Q: What surface does this nanobody cover on its target, the CRISPR-associated endonuclease Cas2 from Pseudomonadota?

Target sequence: MAALLVTYDLNSPGQRHADLLEFLKKTFAWAKLSESSYAISTNKTPAQVFAQLKPYIDKNDQIYVLTLNRPYIGQGKKAVNDWLEQHL

Starting nanobody sequence: QVQLVESGGGLVQSGDSLRLSCTASGRTFSLLIMGWYRQAPGKRRELVADILTDRSTVYADSVKGRFTISRDNTKDTVYLQMNSLKPEDTAVYYCNAYDEETRDQYWGKGTQVTVSS

Co-folded model of the target and the binder:
């Protein structure tokens, strides 16, 4: 299992955002880092995750899938901090 | 721009096989990530299979072991071999191309696959 960051800036109204989030939350263990950034836990590579995300994006959107590794530092909600400690 | 033309859809019975083809034009095919996606009525479009420029493959869990994606870079064509078809495979199947250089994504018009029980 690896932790990946899915981070995006969708040039669409909230509809594409809602659909993308529904998919991520149903498919992966997840932590919300921001409205537009989610950490996920998966055995899939960034390229494999990106293939699953293609129906939700078009050429005007920004989206990246990045591998997350230690070390890291930050602050946020306890549940998010606990998730990062557990999955990174 | 890339144009995608799918073929090979149809009506079949449960347990049958079909082979879909998609021919691409307008860009160097070997530089495109090619894929198959599907959409059943009332559902969102979902990944079926993707084949990267290095020929590595990605499959949806629901089709793994039954479907095989392949590409022929000399014919600018991607294929989807669908074996052991089930009624839940009924959908419009769309060819997809992704150009990593331009970050453009292209979709075909789709081909209907209907699997009767």
């Amino acid at each position: 299992m690896a932790a990946l960051l899915v981070t995006y800036d969708l040039n669409s109204p909230g509809q594409r955002h809602a659909d993308l989030l529904e998919f991520l939350k149903k498919t992966f263990a997840w932590a919300k880092l921001s409205e537009s950034s989610y950490a996920i836990s998966t055995n899939k590579t960034p390229a494999q995750v990106f293939a699953q995300l293609k129906p939700y994006i078009d050429k005007n959107d920004q989206i990246y899938v990045l591998t997350l590794n230690r070390p890291y530092i930050g602050q946020g909600k306890k549940a998010v901090n606990d998730w990062l400690e557990q999955h990174l | 721009q890339v144009q995608l033309v799918e073929s090979g859809g149809g009506l079949v019975q449960s347990g049958d096989s079909l082979r879909l083809s998609c021919t691409a034009s307008g860009r160097t095919f070997s530089l495109l990530i090619m894929g198959w996606y599907r959409q059943a009525p009332g559902k969102r479009r979902e990944l079926v299979a993707d084949i990267l420029t290095d020929r590595s493959t990605v499959y949806a869990d629901s089709v793994k072991g039954r479907f095989t994606i392949s590409r022929d870079n000399t014919k600018d064509t991607v294929y989807l071999q669908m074996n052991s078809l089930k009624p839940e495979d009924t959908a419009v199947y769309y060819c997809n191309a992704y150009d990593e250089e331009t970050r453009d994504q292209y979709w075909g018009k789709g081909t209907q696959v209907t699997v009767s029980s």

A: A mostly helical patch. It runs from the target's Gln48 through Phe50, Ala51, Lys54 and Pro55 into the loop at Ile57, with acidic Asp19 and Glu22 on another helical stretch. Numbering is sequential along each chain, with no antibody scheme. The structures and outcomes here come from a structural model, so they are plausible predictions that have not been measured.

Q: The first step is T57N, in the binder's CDR2, where Thr57 only grazes the target's Gln48. What happens?

A: It comes out level in the prediction and is not kept. Asn grazes Gln48 too, suggesting that either small polar residue suits this fringe position. The binder's Arg44 loses a salt bridge to the target's Glu22, at no evident cost.

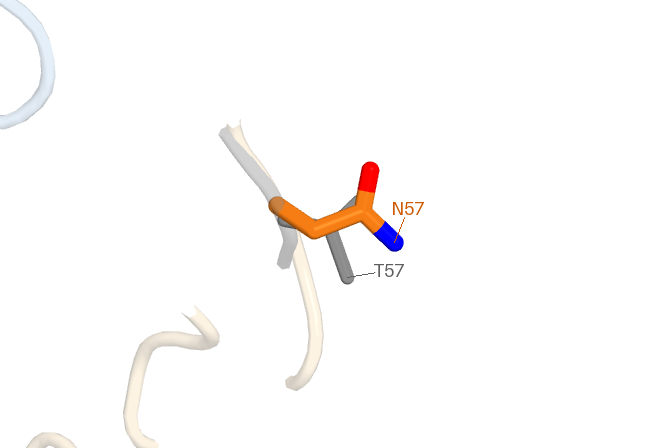
T57N, with no target residue near enough to draw; close-ups show the old side chain in gray, the new one in orange and target residues in blue. Here and below, any dashes link polar atoms that lie close in one sampled model; the description keeps to bonds found in a majority of the models.

Q: The binder's Asp50, also in CDR2, rests on the target's Ala51 and forms a salt bridge with Lys54. How does D50H fare?

A: Far behind in the prediction, with no reliable placement of the binder. Histidine is bulkier and lacks the negative charge, so it probably cannot replace the pairing with lysine.

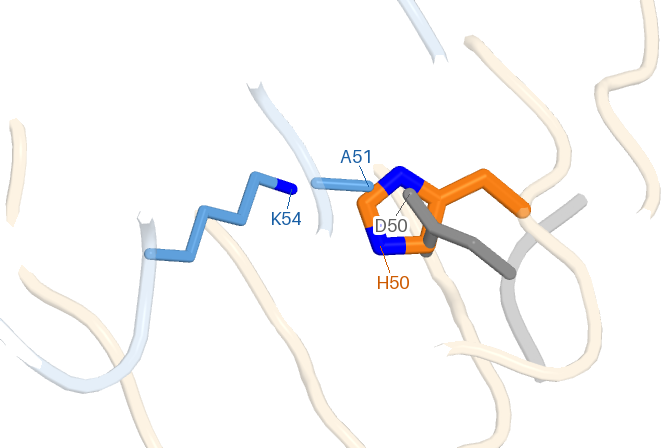
D50H beside the target's Ala51 and Lys54.

Q: In CDR3, the binder's Asp104 just brushes the target's Lys59. What about D104A?

A: The two designs come out even, and Asp stays. Alanine makes no lasting contact, and the bridge from the binder's Arg44 to the target's Glu22 drops out again. Such a faint touch on Lys59 apparently adds little.

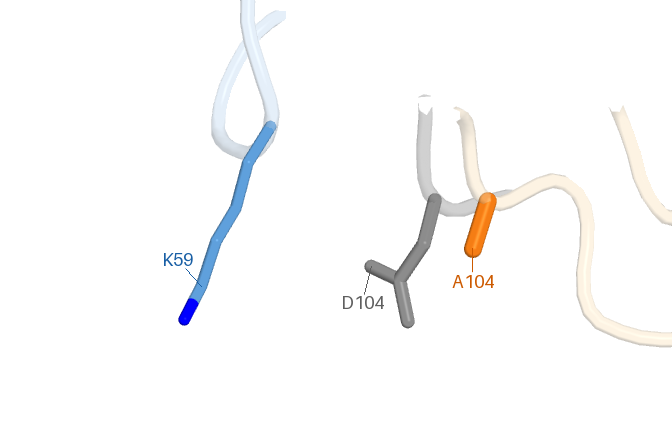
D104A near the target's Lys59.

Q: The binder's Asn96, at the base of CDR3, is barely in contact with the target's Lys54. What does N96T do?

A: It falls far behind in the prediction, and the model cannot settle on a pose. The slight original contact doesn't explain that. Asn may help shape the loop or position its neighbours in a way that branched threonine cannot.

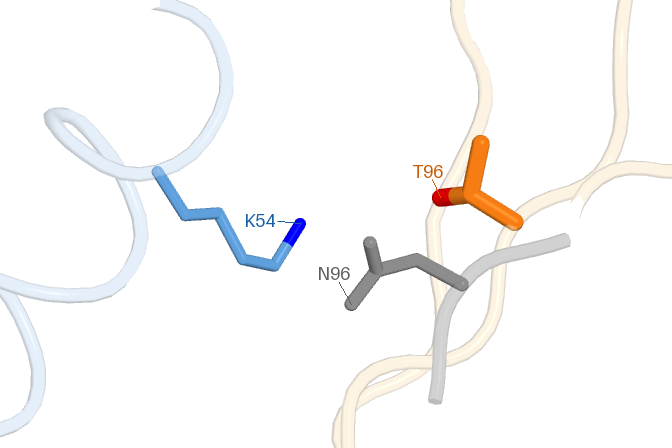
N96T near the target's Lys54.

Q: And N96G, removing that same side chain from beside the target's Lys54?

A: This comes out behind, though by less. Glycine has no stable target contact. The binder's Asp104 now leans on the target's Lys59, but its Tyr37 loses the target's Lys54 and its Arg44 loses Glu22. Those scattered shifts fit a supporting role for Asn96.

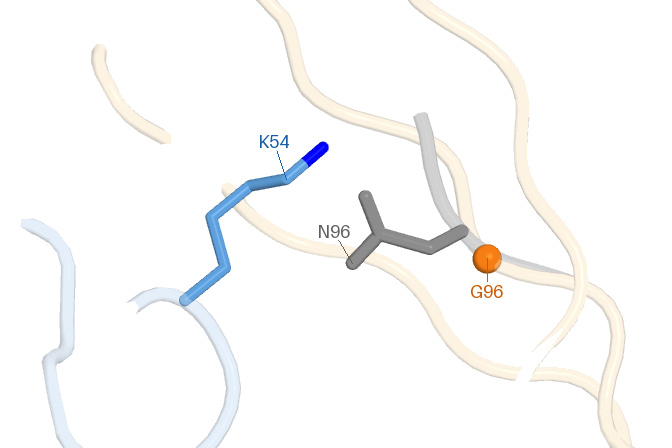
N96G near the target's Lys54.

Q: The binder's Gln105, in CDR3, lies against the target's Lys54 and hydrogen-bonds to the backbone of Ile57. How does Q105E do?

A: The prediction puts it far behind, without a trustworthy pose. An acid near lysine looks attractive, but glutamate lacks glutamine's amide hydrogens. If the bond is to a backbone carbonyl, this swap removes the donor it needs.

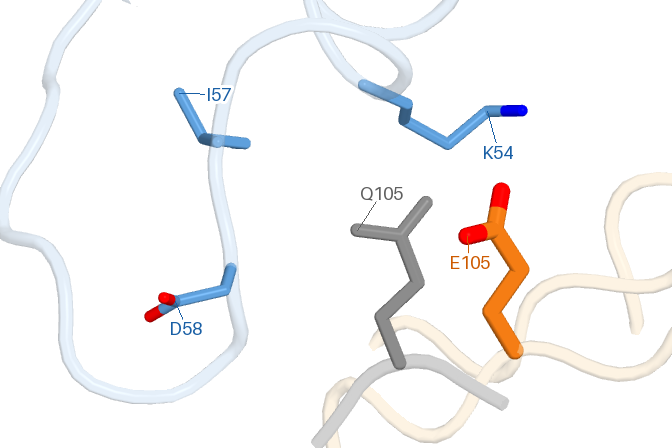
Q105E with the target's Lys54, Ile57 and Asp58.

Q: The binder's Tyr98, in CDR3, packs against the target's Phe50 and Lys54. What comes of Y98F?

A: A tie in the prediction, so Tyr remains. Phenylalanine keeps the contact with Phe50 and gives up the one with Lys54. The hydroxyl seems dispensable while the ring is there.

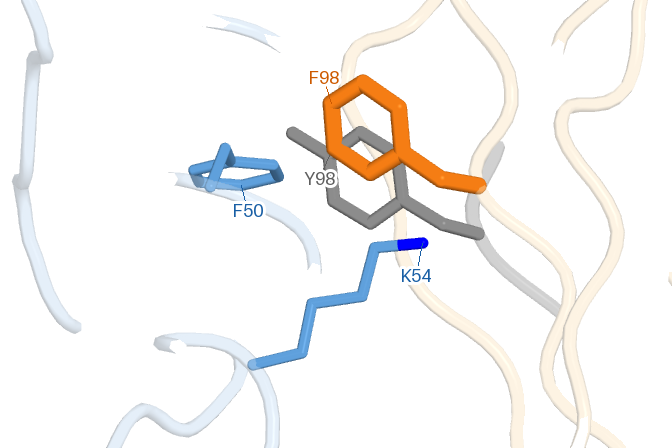
Y98F with the target's Phe50 and Lys54.

Q: What if D104Y puts a ring where the binder's Asp104 skims the target's Lys59?

A: It comes out level and is not carried forward. Tyrosine lies against Lys59, and the binder's Trp107 gains contact with the target's Lys54. Extra contact evidently need not improve a design.

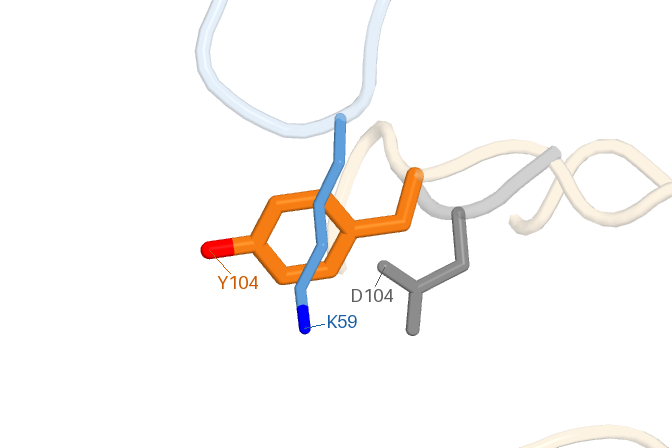
D104Y beside the target's Lys59.

Q: Next is Q105Y, replacing the binder's glutamine that touches the target's Lys54 and bonds to the Ile57 backbone. The result?

A: Behind in the prediction, and the binder's position becomes uncertain. Tyrosine can donate a hydrogen bond, but from the end of a large, rigid ring. The site probably needs glutamine's reach as well as its donor.

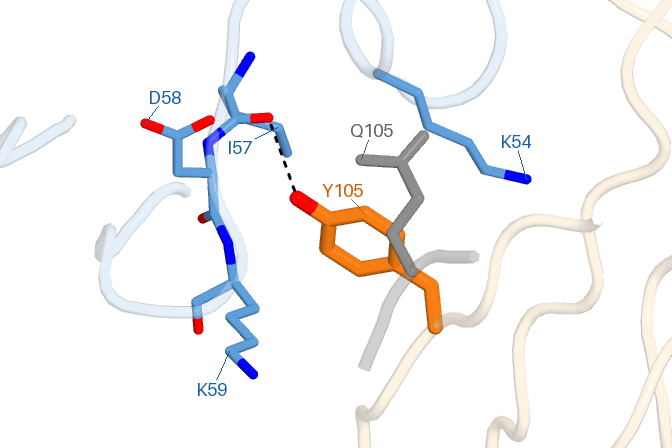
Q105Y with the target's Lys54, Ile57, Asp58 and Lys59.

Q: How about N96R, a long side chain where the binder's Asn96 hardly reaches the target's Lys54?

A: It lands far behind, with no dependable pose. Arginine could crowd the site or repel Lys54. Since threonine and glycine also trail, the broader inference is that asparagine's particular size and polarity suit this spot.

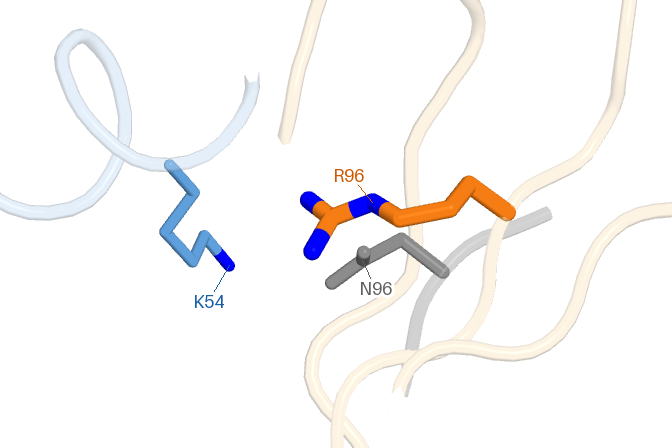
N96R near the target's Lys54.

Q: The binder's Arg103, in CDR3, lightly touches the target's Lys59 and Tyr64. What does R103Y bring?

A: It comes out ahead in the prediction and becomes the best design so far. Tyrosine packs against Lys59. The swap probably helps by removing a positive charge near that lysine and offering a flat surface for its hydrocarbon stem.

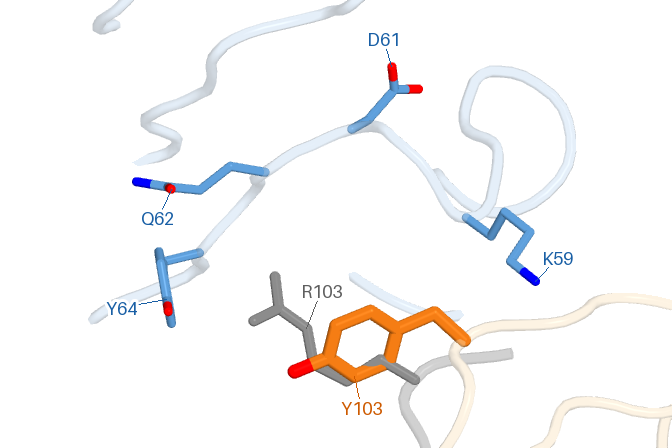
R103Y with the target's Lys59, Asp61, Gln62 and Tyr64.

Q: With that in place, D50L changes the binder's aspartate that sits on the target's Ala51 and pairs with Lys54. How does it compare?

A: It comes out far behind the best design so far, and no convincing pose emerges. Leucine might suit Ala51, but it offers nothing to the charge on Lys54. As with histidine, losing the salt bridge is the likely cause.

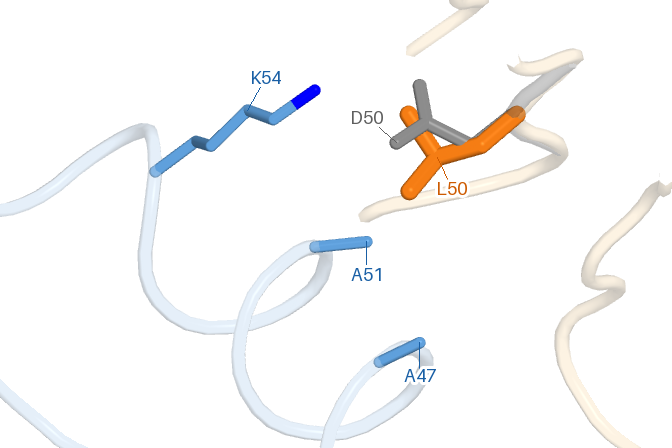
D50L, laid onto the earlier design's pose, with the target's Ala47, Ala51 and Lys54.

Q: In CDR1, the binder's Ile33 makes only glancing contact with the target's Lys54. What happens with I33Q?

A: The prediction puts it ahead, and it joins R103Y in the best design so far. Glutamine hydrogen-bonds to Lys54. Its amide oxygen can accept a bond from the lysine's charged tip, which isoleucine cannot, and that likely explains the gain.

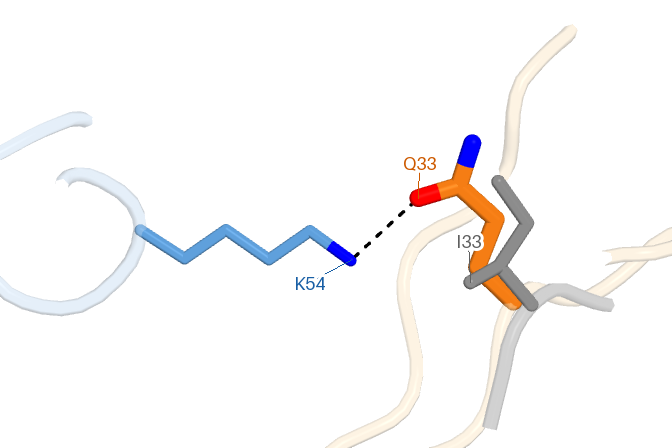
I33Q beside the target's Lys54.

Q: In this design, the binder's Asp104 packs against the target's Lys59 and forms a salt bridge with it. What does D104L do?

A: It comes out behind in the prediction. Leucine keeps the packing without the salt bridge, and the binder's Trp107 loses contact with the target's Pro55. Alanine and tyrosine were tolerated in the starting design, so charge alone is a doubtful explanation. Leucine may disturb the packing nearby.

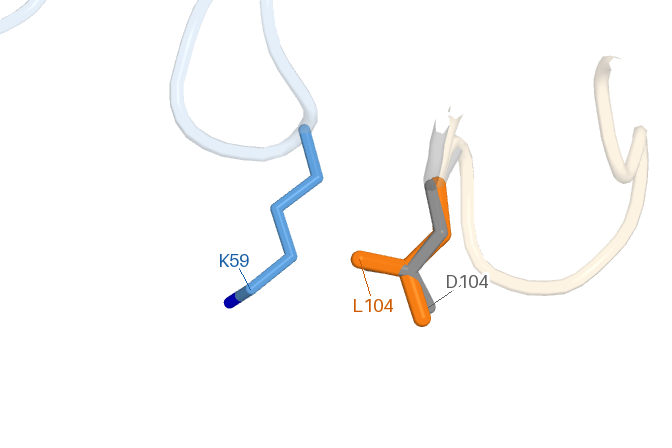
D104L beside the target's Lys59.

Q: The binder's Val58, in CDR2, rests against the target's Gln48. How does V58I fare?

A: It moves ahead in the prediction and is kept alongside I33Q/R103Y. Isoleucine still meets Gln48 and now reaches the target's Ala47 and Ala51. Those small residues leave room on the helix, which the extra carbon probably fills.

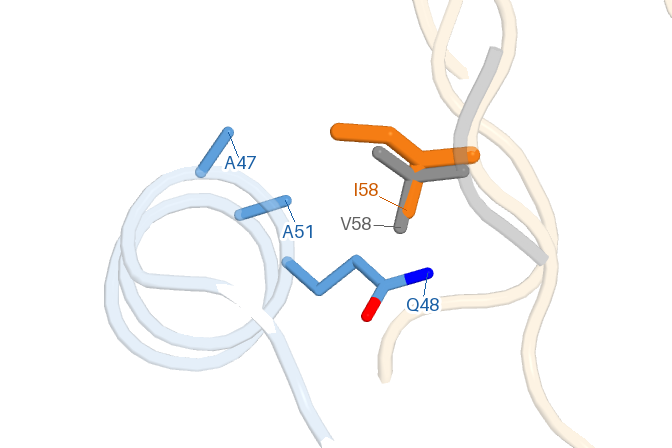
V58I with the target's Ala47, Gln48 and Ala51.

Q: What about Y98R, where the binder's tyrosine lies against the target's Phe50 and Lys54?

A: It comes out far behind the best design so far. Arginine touches both residues, so the contacts alone don't explain it. Given that phenylalanine was tolerated, the likely trouble is trading an aromatic ring for a positive charge next to Lys54.

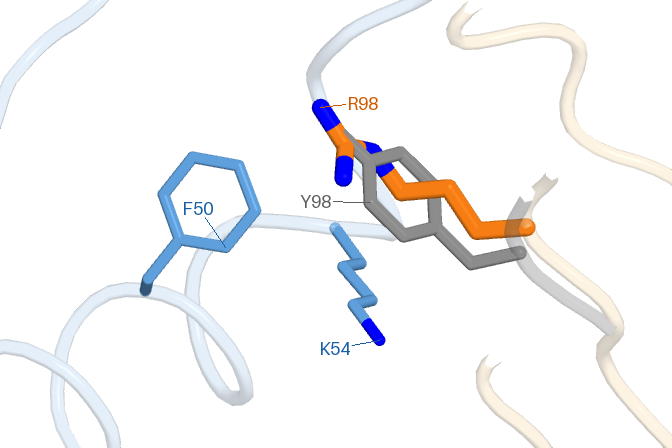
Y98R with the target's Phe50 and Lys54.

Q: And D104G, removing the binder's side chain that packs and pairs with the target's Lys59?

A: Level in the prediction, so Asp is retained. Glycine scarcely touches Lys59, which suggests that the salt bridge is dispensable. Leucine's setback therefore more likely reflects its own fit than the missing charge.

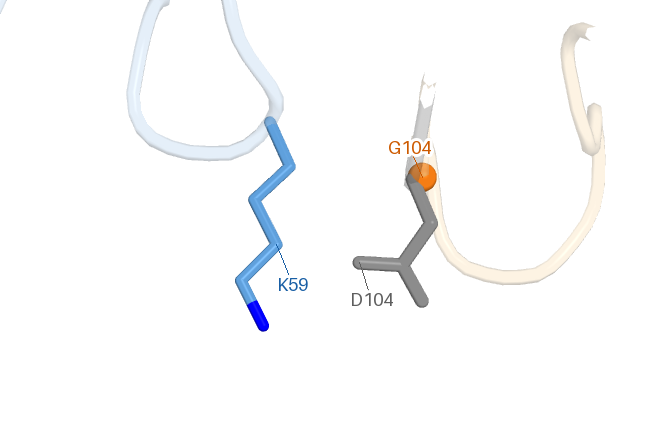
D104G near the target's Lys59.

Q: Which design is best overall?

A: The one carrying I33Q/V58I/R103Y. It comes out far ahead of the start in the prediction, with a confidently modelled interface.

Final nanobody sequence: QVQLVESGGGLVQSGDSLRLSCTASGRTFSLLQMGWYRQAPGKRRELVADILTDRSTIYADSVKGRFTISRDNTKDTVYLQMNSLKPEDTAVYYCNAYDEETYDQYWGKGTQVTVSS

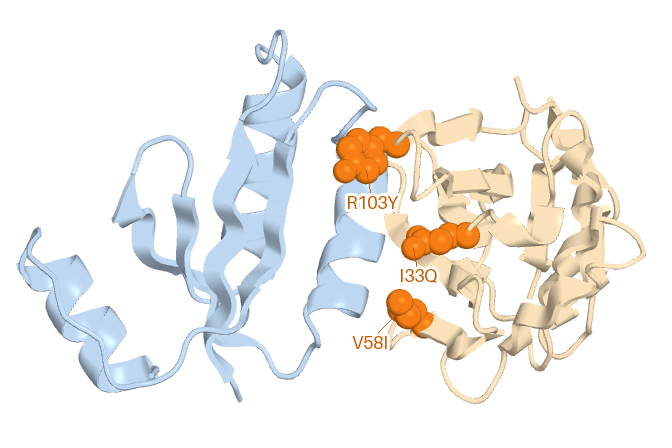
The whole final complex, with the target in pale blue, the binder in pale orange and the side chains that differ from the start as orange spheres.

Q: So what does this target want from a binder?

A: The predictions favor a binder organized around the target's Lys54. On the binder, that means an acid at 50, a hydrogen-bond acceptor such as glutamine at 33, an aromatic ring at 98 that also covers the target's Phe50, and glutamine at 105 to reach the target's backbone. Asn96 is best left alone despite its slight contact. Toward the edges, they favor isoleucine at binder position 58 against the target's alanines, and tyrosine at 103 against the target's Lys59.

The binder's framework contributes too, though no swap tests it. Its Tyr37, Leu47 and Trp107 cover the target's helix from Ala51 to Pro55, its Arg44 pairs with the target's Asp19 and Glu22, and its Asp61 pairs with the target's Lys44.

The predictions argue against arginine near the target's Lys54 or Lys59, against giving up the binder's Asp50, and against glutamate or tyrosine in place of its Gln105. Binder position 57 accepts asparagine and 104 accepts several residues, though leucine there fares worse, and neither position shows a gain.